# Fitting a minibinder to a strand edge on a Streptomycetaceae recombinase family protein

An exposed β-strand edge poses a double chemical problem: its backbone offers hydrogen bonds that demand precise alignment, while the side chains around it need partners of suitable shape and polarity. At this site, tryptophans sat along the strand, with nonpolar helix surfaces nearby and charged residues at the rim. The target was a recombinase family protein from Streptomycetaceae, possibly a single domain of it, and the binder was a 68-residue minibinder.

Target sequence: MTTRPLAFIYDRHATEDTTVLEMRLKACAKYVSAQGWGFGGWWVDKGDDALTDDRRPAFDILLHTLQATSADHPRVCLVHDFERLSRDDQARRIFTRRILLTGGWGETTRGETTKPGDNKRGLLTTPRAGA

Starting design: ETVVFRLRLDEFLRLLPVFIELFLESQDEPVGEDNIVRFFFSKDGTVDVEMSPRMYRRFRRLLRRRFQ

Modelled complex:
Amino acid sequence: MTTRPLAFIYDRHATEDTTVLEMRLKACAKYVSAQGWGFGGWWVDKGDDALTDDRRPAFDILLHTLQATSADHPRVCLVHDFERLSRDDQARRIFTRRILLTGGWGETTRGETTKPGDNKRGLLTTPRAGA
Amino acid sequence: ETVVFRLRLDEFLRLLPVFIELFLESQDEPVGEDNIVRFFFSKDGTVDVEMSPRMYRRFRRLLRRRFQ
Repeated sequence: MTTRPLAFIYDRHATEDTTVLEMRLKACAKYVSAQGWGFGGWWVDKGDDALTDDRRPAFDILLHTLQATSADHPRVCLVHDFERLSRDDQARRIFTRRILLTGGWGETTRGETTKPGDNKRGLLTTPRAGA
Repeated sequence: ETVVFRLRLDEFLRLLPVFIELFLESQDEPVGEDNIVRFFFSKDGTVDVEMSPRMYRRFRRLLRRRFQ
């Protein structure tokens, strides 16, 4: 029995036009399928919450969900890119550390990960589960 | 033709085990039109949930089983 990761897709969106949001959510879904991962939904912070680093109820509850999911299942917070967490470098590091503290990890649709000591910069250094 | 409904945040949290069970039950299926589950969180403490009809039926079945 192989236990596959569950991917919890996160995004944020501040405007009424959802065209770019839908594009990013579809890209994340394709990535999950290409990896052969399970799917834990799309989690979106909208409106004013999407514009600040202070209050991210979707992200906060996503982290709670990662902690609540059985440790037998690897858990991934998947984003299109790490700017979805924040455009500020310091805030991004805080958010990625919070993901790691749940026992899960963060990943982008380019295979970049937050795993300690395992950088995704090189060719095909990402997990090759579906590639 | 997704099903959309709204929960208070406290209701969402109470239902979280059911959502997790839904994800685990569906984990072997490719992500596509038939397995949509989306959560849109608002500052006022509401969560808009969007599900494909198949996922909604599974969700309702799991709810009935847990809260009979």

Every structure and every effect on binding described here was a computational prediction, not a measurement.

In the starting model, the binder's second strand paired with the target backbone at Trp42 and Val44, and its first helix lay across target residues including Phe8, Ile61 and Thr65. A script chose the substitutions and applied them to the running best, initially the starting design.

## 1. Isoleucine 36 to arginine, phenylalanine 39 to tyrosine

Per the model, changing isoleucine 36 to arginine and phenylalanine 39 to tyrosine probably impaired recognition of the target severely. Binder Ile36 had rested on target Trp42, while binder Phe39 had paired with the target strand and packed against its Trp43. The variant could not be placed reliably. Both substitutions added polarity to nonpolar contacts, but their effects could not be separated, and neither was kept.

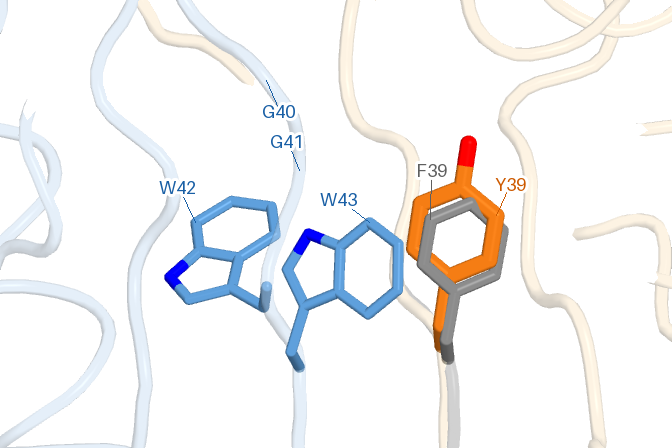
Phenylalanine 39 (gray) to tyrosine (orange), overlaid on the earlier pose beside target Gly41, Trp42 and Trp43 (blue). Here and below, any dashes link polar atoms that lie close in one sampled model; the text counts only contacts that most of the models share.

## 2. Phenylalanine 23 to threonine

Taken alone, phenylalanine 23 to threonine gave a variant predicted to bind far less tightly than the running best. The binder's ring had covered target Phe8, Gly40 and Gly41. Glycines leave backbone exposed for a flat ring to lie on, and a short threonine probably could not cover it. No dependable pose emerged.

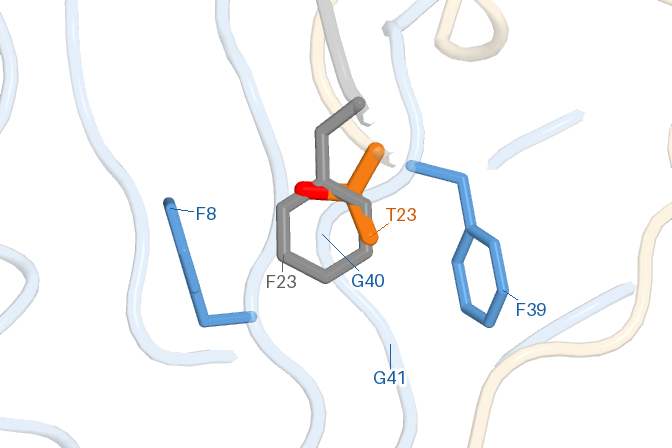
Phenylalanine 23 to threonine, overlaid on the earlier pose near target Phe8, Gly40 and Gly41.

## 3. Glutamine 27 to glutamate, aspartate 48 to glycine

Carrying glutamine 27 to glutamate and aspartate 48 to glycine, the design was predicted to be a much weaker binder than the running best. Binder Gln27 had only grazed the target, whereas binder Asp48 had formed a salt bridge with target Lys46. Losing that bridge, loosening a strand with glycine or adding charge at position 27 could each have contributed; the variant's placement was too uncertain to tell.

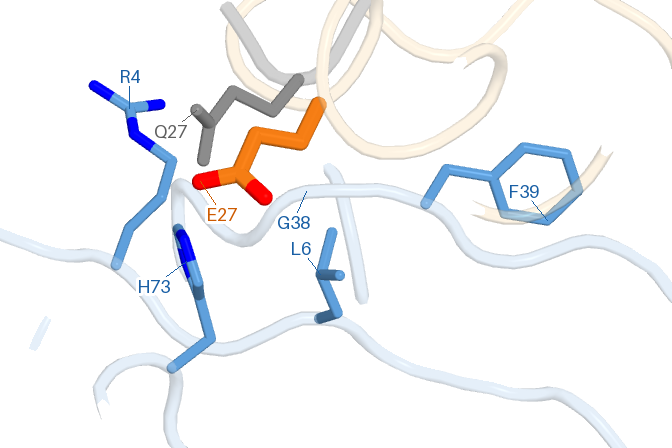
Glutamine 27 to glutamate, overlaid on the earlier pose near target Arg4, Leu6 and His73.

## 4. Phenylalanine 23 to tryptophan, arginine 38 to leucine

Phenylalanine 23 to tryptophan with arginine 38 to leucine seemed to hurt predicted binding. Binder Trp23 kept target Phe8 and Gly40, lost Gly41 and reached the target's Phe39 and Trp43. Binder Leu38 still lay against target Trp42 but gave up the arginine's salt bridge to target Glu22. Either the bulkier ring or the lost charge pair could have been responsible, and the design was set aside.

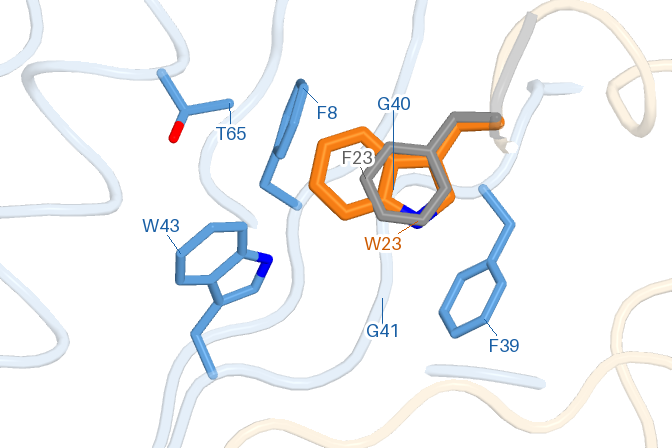
Phenylalanine 23 to tryptophan among target Phe8, Phe39, Gly40 and Trp43.

## 5. Phenylalanine 41 to leucine

Per the model, phenylalanine 41 to leucine probably impaired recognition. Binder Phe41 had nestled among target Trp43, Pro57, Ala58 and Ile61 while its backbone hydrogen-bonded to target Val44. The smaller leucine may have filled this space between strand and helix less well, although there was no trustworthy pose to confirm it.

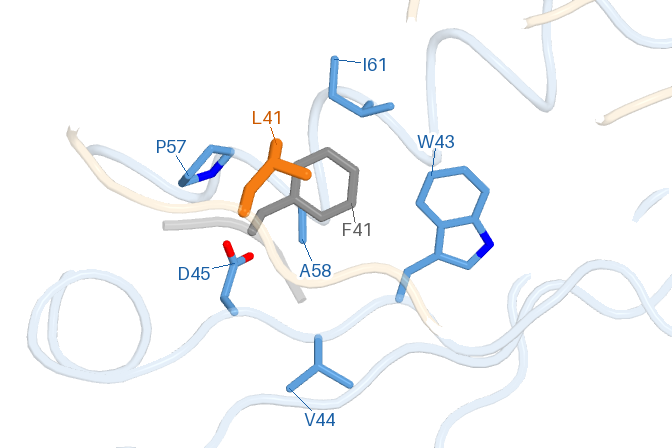
Phenylalanine 41 to leucine beside target Trp43, Pro57, Ala58 and Ile61.

## 6. Leucine 9 to phenylalanine, phenylalanine 41 to leucine

The variant combining leucine 9 to phenylalanine and phenylalanine 41 to leucine was expected to bind far less tightly than the running best. Both original binder residues had touched target Ile61, and the model found no convincing arrangement once they were swapped. The drop exceeded that for Leu41 alone, suggesting that a ring at position 9 added a problem of its own.

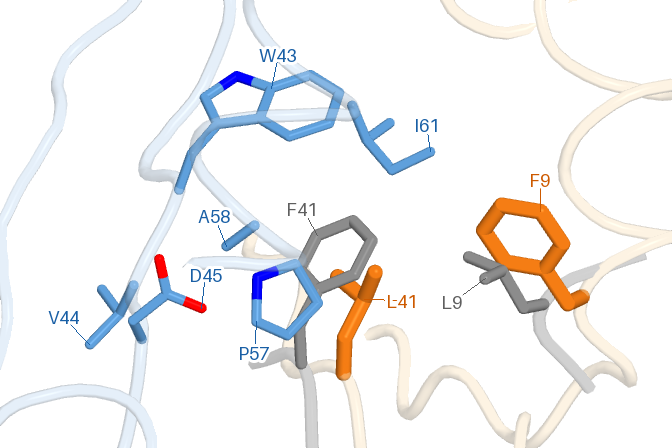
Leucine 9 to phenylalanine and phenylalanine 41 to leucine near target Trp43, Pro57 and Ile61.

## 7. Aspartate 28 to threonine

Carrying aspartate 28 to threonine, the design was probably a weaker binder in the model. Binder Asp28 had formed a salt bridge with target Arg4. The neutral threonine made no consistent contact and the binder adopted a different pose, so the charge pair may have helped to position it.

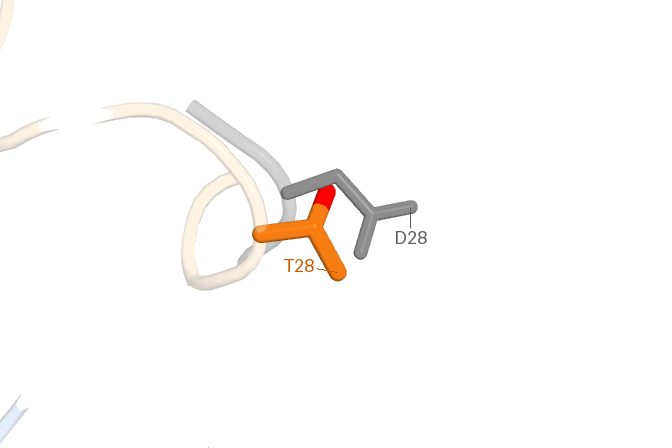
Aspartate 28 to threonine, with the old binder overlaid on the new pose and no target residue close enough to draw.

## 8. Phenylalanine 41 to tyrosine

Phenylalanine 41 to tyrosine seemed to hurt computed binding. It added only a hydroxyl to the ring that had sat against target Trp43, Pro57, Ala58 and Ile61, yet the binder's position became uncertain. That nonpolar recess may have offered the hydroxyl neither room nor a hydrogen-bond partner.

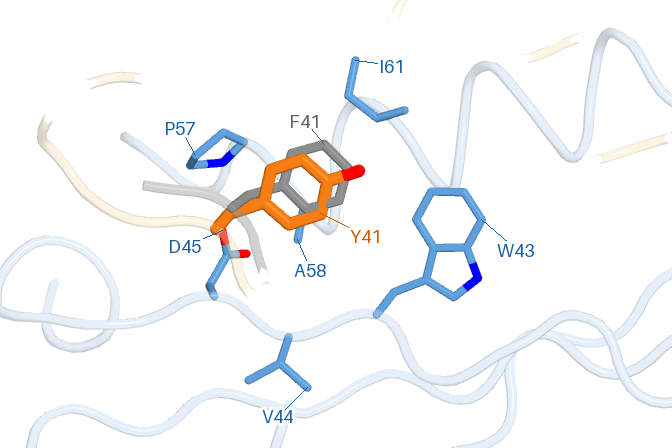
Phenylalanine 41 to tyrosine beside target Trp43, Pro57, Ala58 and Ile61.

## 9. Glutamine 27 to tyrosine, phenylalanine 39 to isoleucine

According to the model, glutamine 27 to tyrosine with phenylalanine 39 to isoleucine probably impaired recognition. The pair put a large ring where binder Gln27 had skimmed target Arg4, Leu6 and His73, and removed the ring that had met target Trp43. Crowding and lost aromatic packing were both plausible causes, but the complex was not modelled reliably.

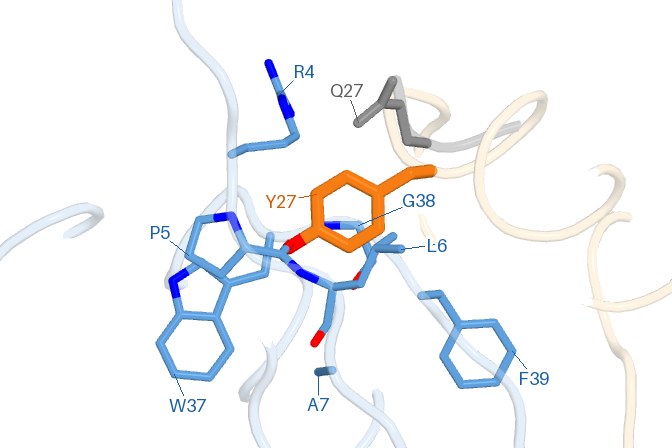
Glutamine 27 to tyrosine, overlaid on the earlier pose near target Arg4, Leu6 and Trp37.

## 10. Leucine 16 to arginine, phenylalanine 41 to leucine

With leucine 16 to arginine and phenylalanine 41 to leucine, the variant was predicted to bind about as tightly as the running best. Binder Arg16 maintained contact with target Thr65. Binder Leu41 retained target Pro57, Ala58 and Ile61 but lost Trp43 and the hydrogen bond to Val44. Elsewhere, binder Gln27 gained a backbone hydrogen bond to target Arg4, and binder Leu13 left target Ile61.

Since Leu41 alone had fared worse, Arg16 apparently offset its cost, though the contacts did not clearly show how. The pair was not carried forward.

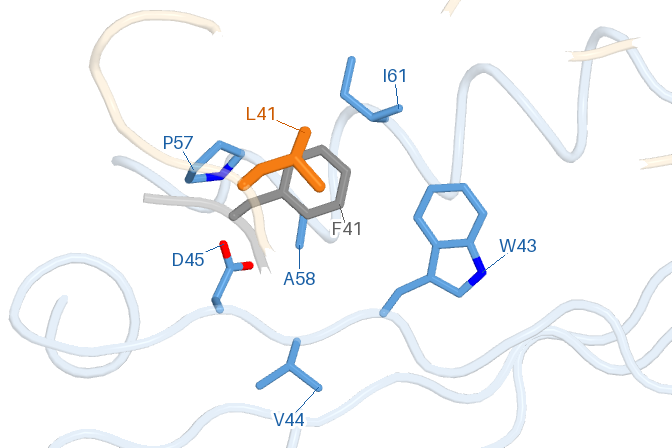
Phenylalanine 41 to leucine near target Trp43, Val44, Pro57 and Ile61.

## 11. Proline 30 to leucine

Carrying proline 30 to leucine, the design was computed to be a much weaker binder. Binder Pro30 had merely brushed target Ser33, and the variant had no reliable pose, so contacts did not explain the loss. Proline restricts the backbone and may have shaped the loop bearing binder Asp28 and Val31.

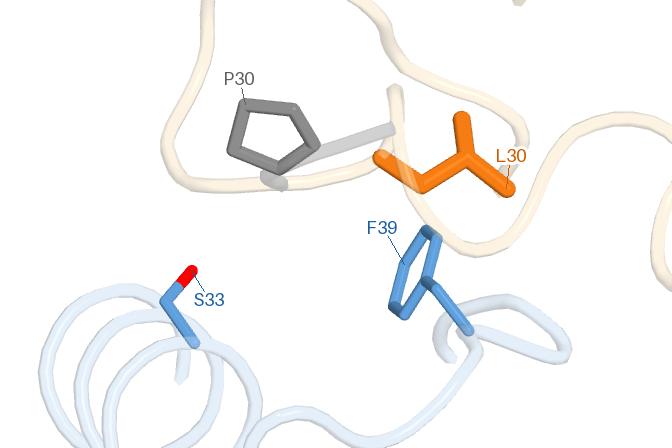
Proline 30 to leucine, overlaid on the earlier pose near target Ser33 and Phe39.

## 12. Arginine 38 to leucine, lysine 43 to aspartate

Arginine 38 to leucine with lysine 43 to aspartate seemed to help predicted binding greatly, and this design became the running best. Binder Leu38 stayed on target Trp42 without the salt bridge to target Glu22. Binder Lys43 had leaned on target Asp49, whereas Asp43 sat near the like charge of target Asp48.

These contacts did not explain the gain, since both changes looked electrostatically unfavorable. Leu38 had also appeared in design 4, but neither substitution was tested alone, so the credit belonged to the pair.

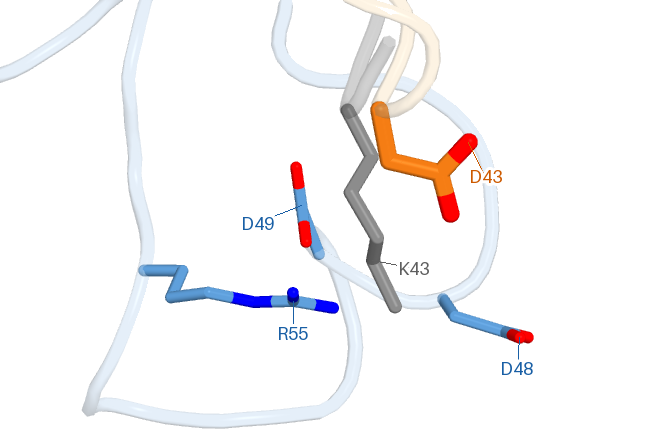
Lysine 43 to aspartate near target Asp48, Asp49 and Arg55.

## 13. Leucine 38 to tyrosine

Per the model, leucine 38 to tyrosine probably impaired recognition sharply. Binder Tyr38 preserved the contact with target Trp42 and also reached target Leu25, so no missing contact accounted for the result. The large, polar-tipped ring may have fitted less comfortably than leucine, which was retained.

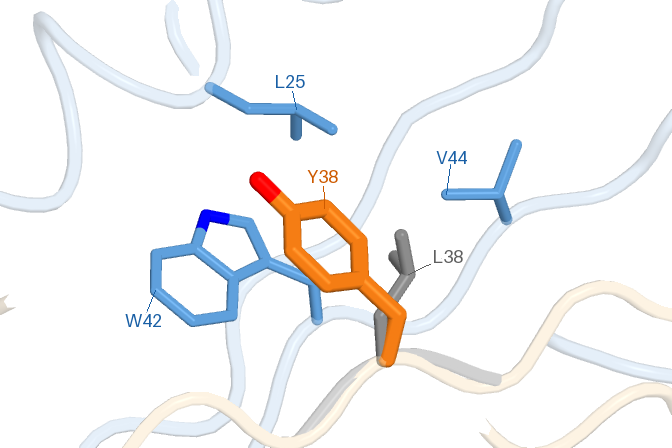
Leucine 38 to tyrosine beside target Leu25, Trp42 and Val44.

## 14. Leucine 16 to serine, isoleucine 36 to arginine

The variant with leucine 16 to serine and isoleucine 36 to arginine was expected to bind far less tightly. In the running best, binder Leu16 lightly touched target Trp43, Ile61 and Thr65, and binder Ile36 rested on target Trp42. As in design 1, the model could not settle on a pose. That cast suspicion on the shared Arg36 without isolating it.

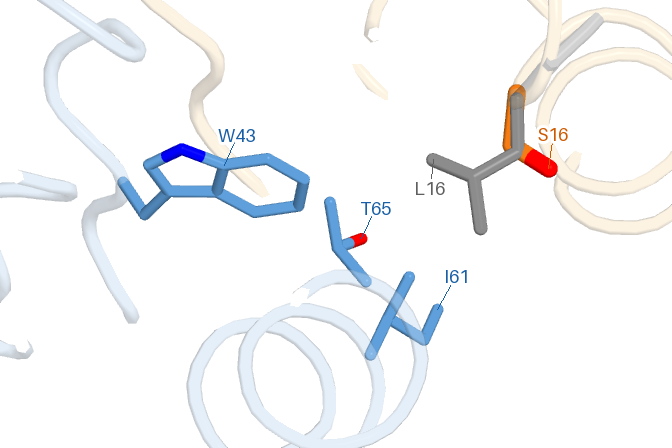
Leucine 16 to serine, overlaid on the earlier pose near target Trp43, Ile61 and Thr65.

## 15. Phenylalanine 12 to methionine, isoleucine 20 to leucine

Carrying phenylalanine 12 to methionine and isoleucine 20 to leucine, the design was predicted to be a far weaker binder. Binder Met12 kept target Trp43 but lost Ile61, which binder Leu16 now contacted. Binder Ile20 had packed against target Thr65 and Ala68, whereas Leu20 only skimmed the surface. Both substitutions preserved nonpolar character, suggesting that shape mattered at one or both positions.

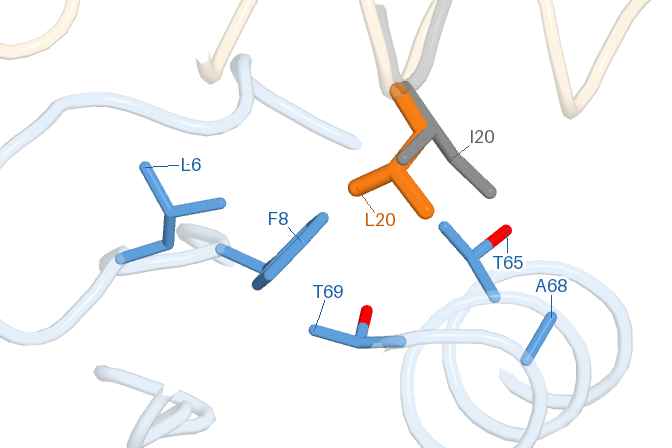
Isoleucine 20 to leucine near target Leu6, Phe8, Thr65 and Ala68.

## 16. Glutamine 27 to isoleucine

Glutamine 27 to isoleucine seemed to help modelled binding and was carried forward. Where the binder's glutamine had made only glancing contacts, Ile27 packed against target Arg4, Leu6 and His73. A compact nonpolar side chain probably suited the leucine and the carbon-rich parts of its neighbors. Glutamate and tyrosine had been tried here only alongside other substitutions, so they offered no clean comparison.

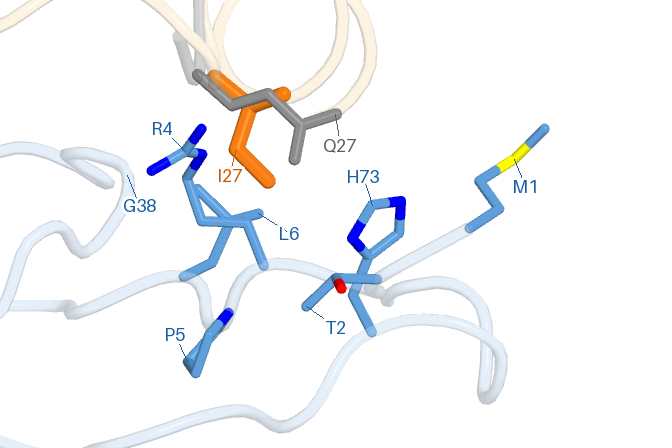
Glutamine 27 to isoleucine among target Arg4, Leu6 and His73.

## 17. Leucine 16 to phenylalanine

Per the model, leucine 16 to phenylalanine probably impaired recognition. Binder Phe16 kept target Thr65 and added Ile61, but binder Leu9 lost its contact with that isoleucine, and binder Ile27 lost target Arg4. The ring may have gained its place by disturbing packing elsewhere, and it was not kept.

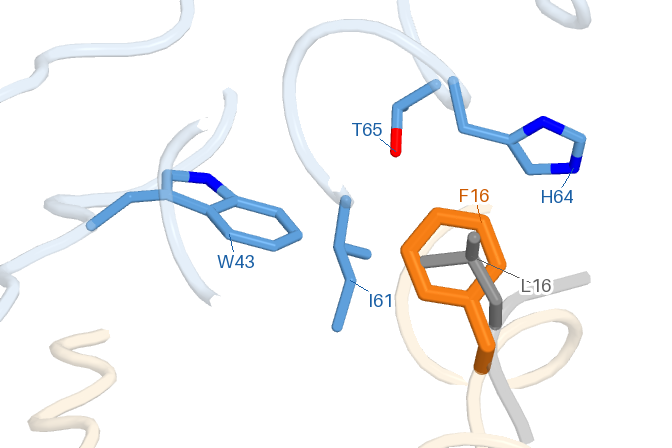
Leucine 16 to phenylalanine beside target Trp43, Ile61, His64 and Thr65.

## 18. Leucine 9 to valine

Taken alone, leucine 9 to valine gave a variant predicted to bind about as tightly as the running best. Binder Leu9 had packed against target Ile61, which the shorter valine scarcely reached. That contact therefore appeared to contribute little, and the running best stayed unchanged.

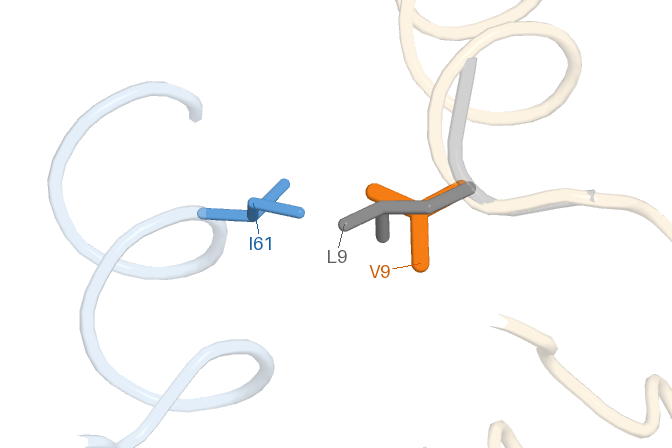
Leucine 9 to valine near target Ile61.

## What the predictions favored

The best design overall was design 16, predicted to bind far better than the start and modelled with a confident interface. It carried glutamine 27 to isoleucine, arginine 38 to leucine and lysine 43 to aspartate.

Final design: ETVVFRLRLDEFLRLLPVFIELFLESIDEPVGEDNIVLFFFSDDGTVDVEMSPRMYRRFRRLLRRRFQ

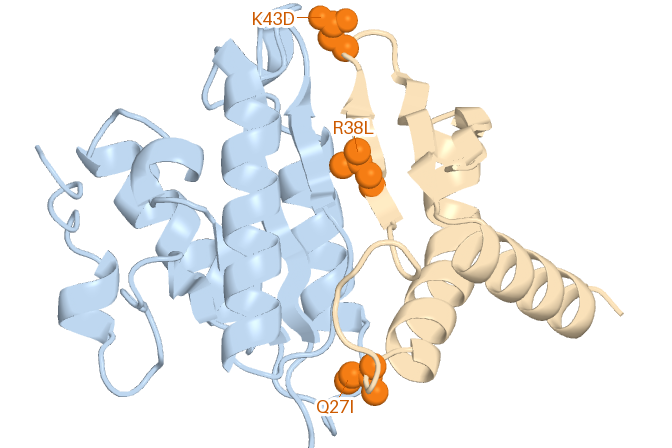
The final complex, with the target pale blue, the binder pale orange and the substituted Ile27, Leu38 and Asp43 side chains as orange spheres.

The predictions favored a binder strand paired to the target's edge through the backbones of binder Val37, Phe39 and Phe41, surrounded by closely fitted nonpolar side chains. Phenylalanine was preferred at position 41, between target Trp43 and the neighboring helix, and at position 23, over the target's glycines. Binder Phe12, Ile20, Ile36 and Phe39 also appeared worth keeping, although that evidence came only from paired substitutions.

At the rim, the predictions favored a compact nonpolar residue at binder position 27, an aspartate at 28 facing target Arg4, and proline at 30. Binder Leu38 and Asp43 were favored together; in the final model, Asp43 hydrogen-bonded to the backbone of target Asp48 despite their like charges. Positions 9 and 16 allowed some variation. The predictions argued against aromatic rings at 9, 16 or 38, a hydroxyl on the ring at 41 and a small polar residue at 23, and they rewarded side chains that fitted their site over those that merely reached more of the target.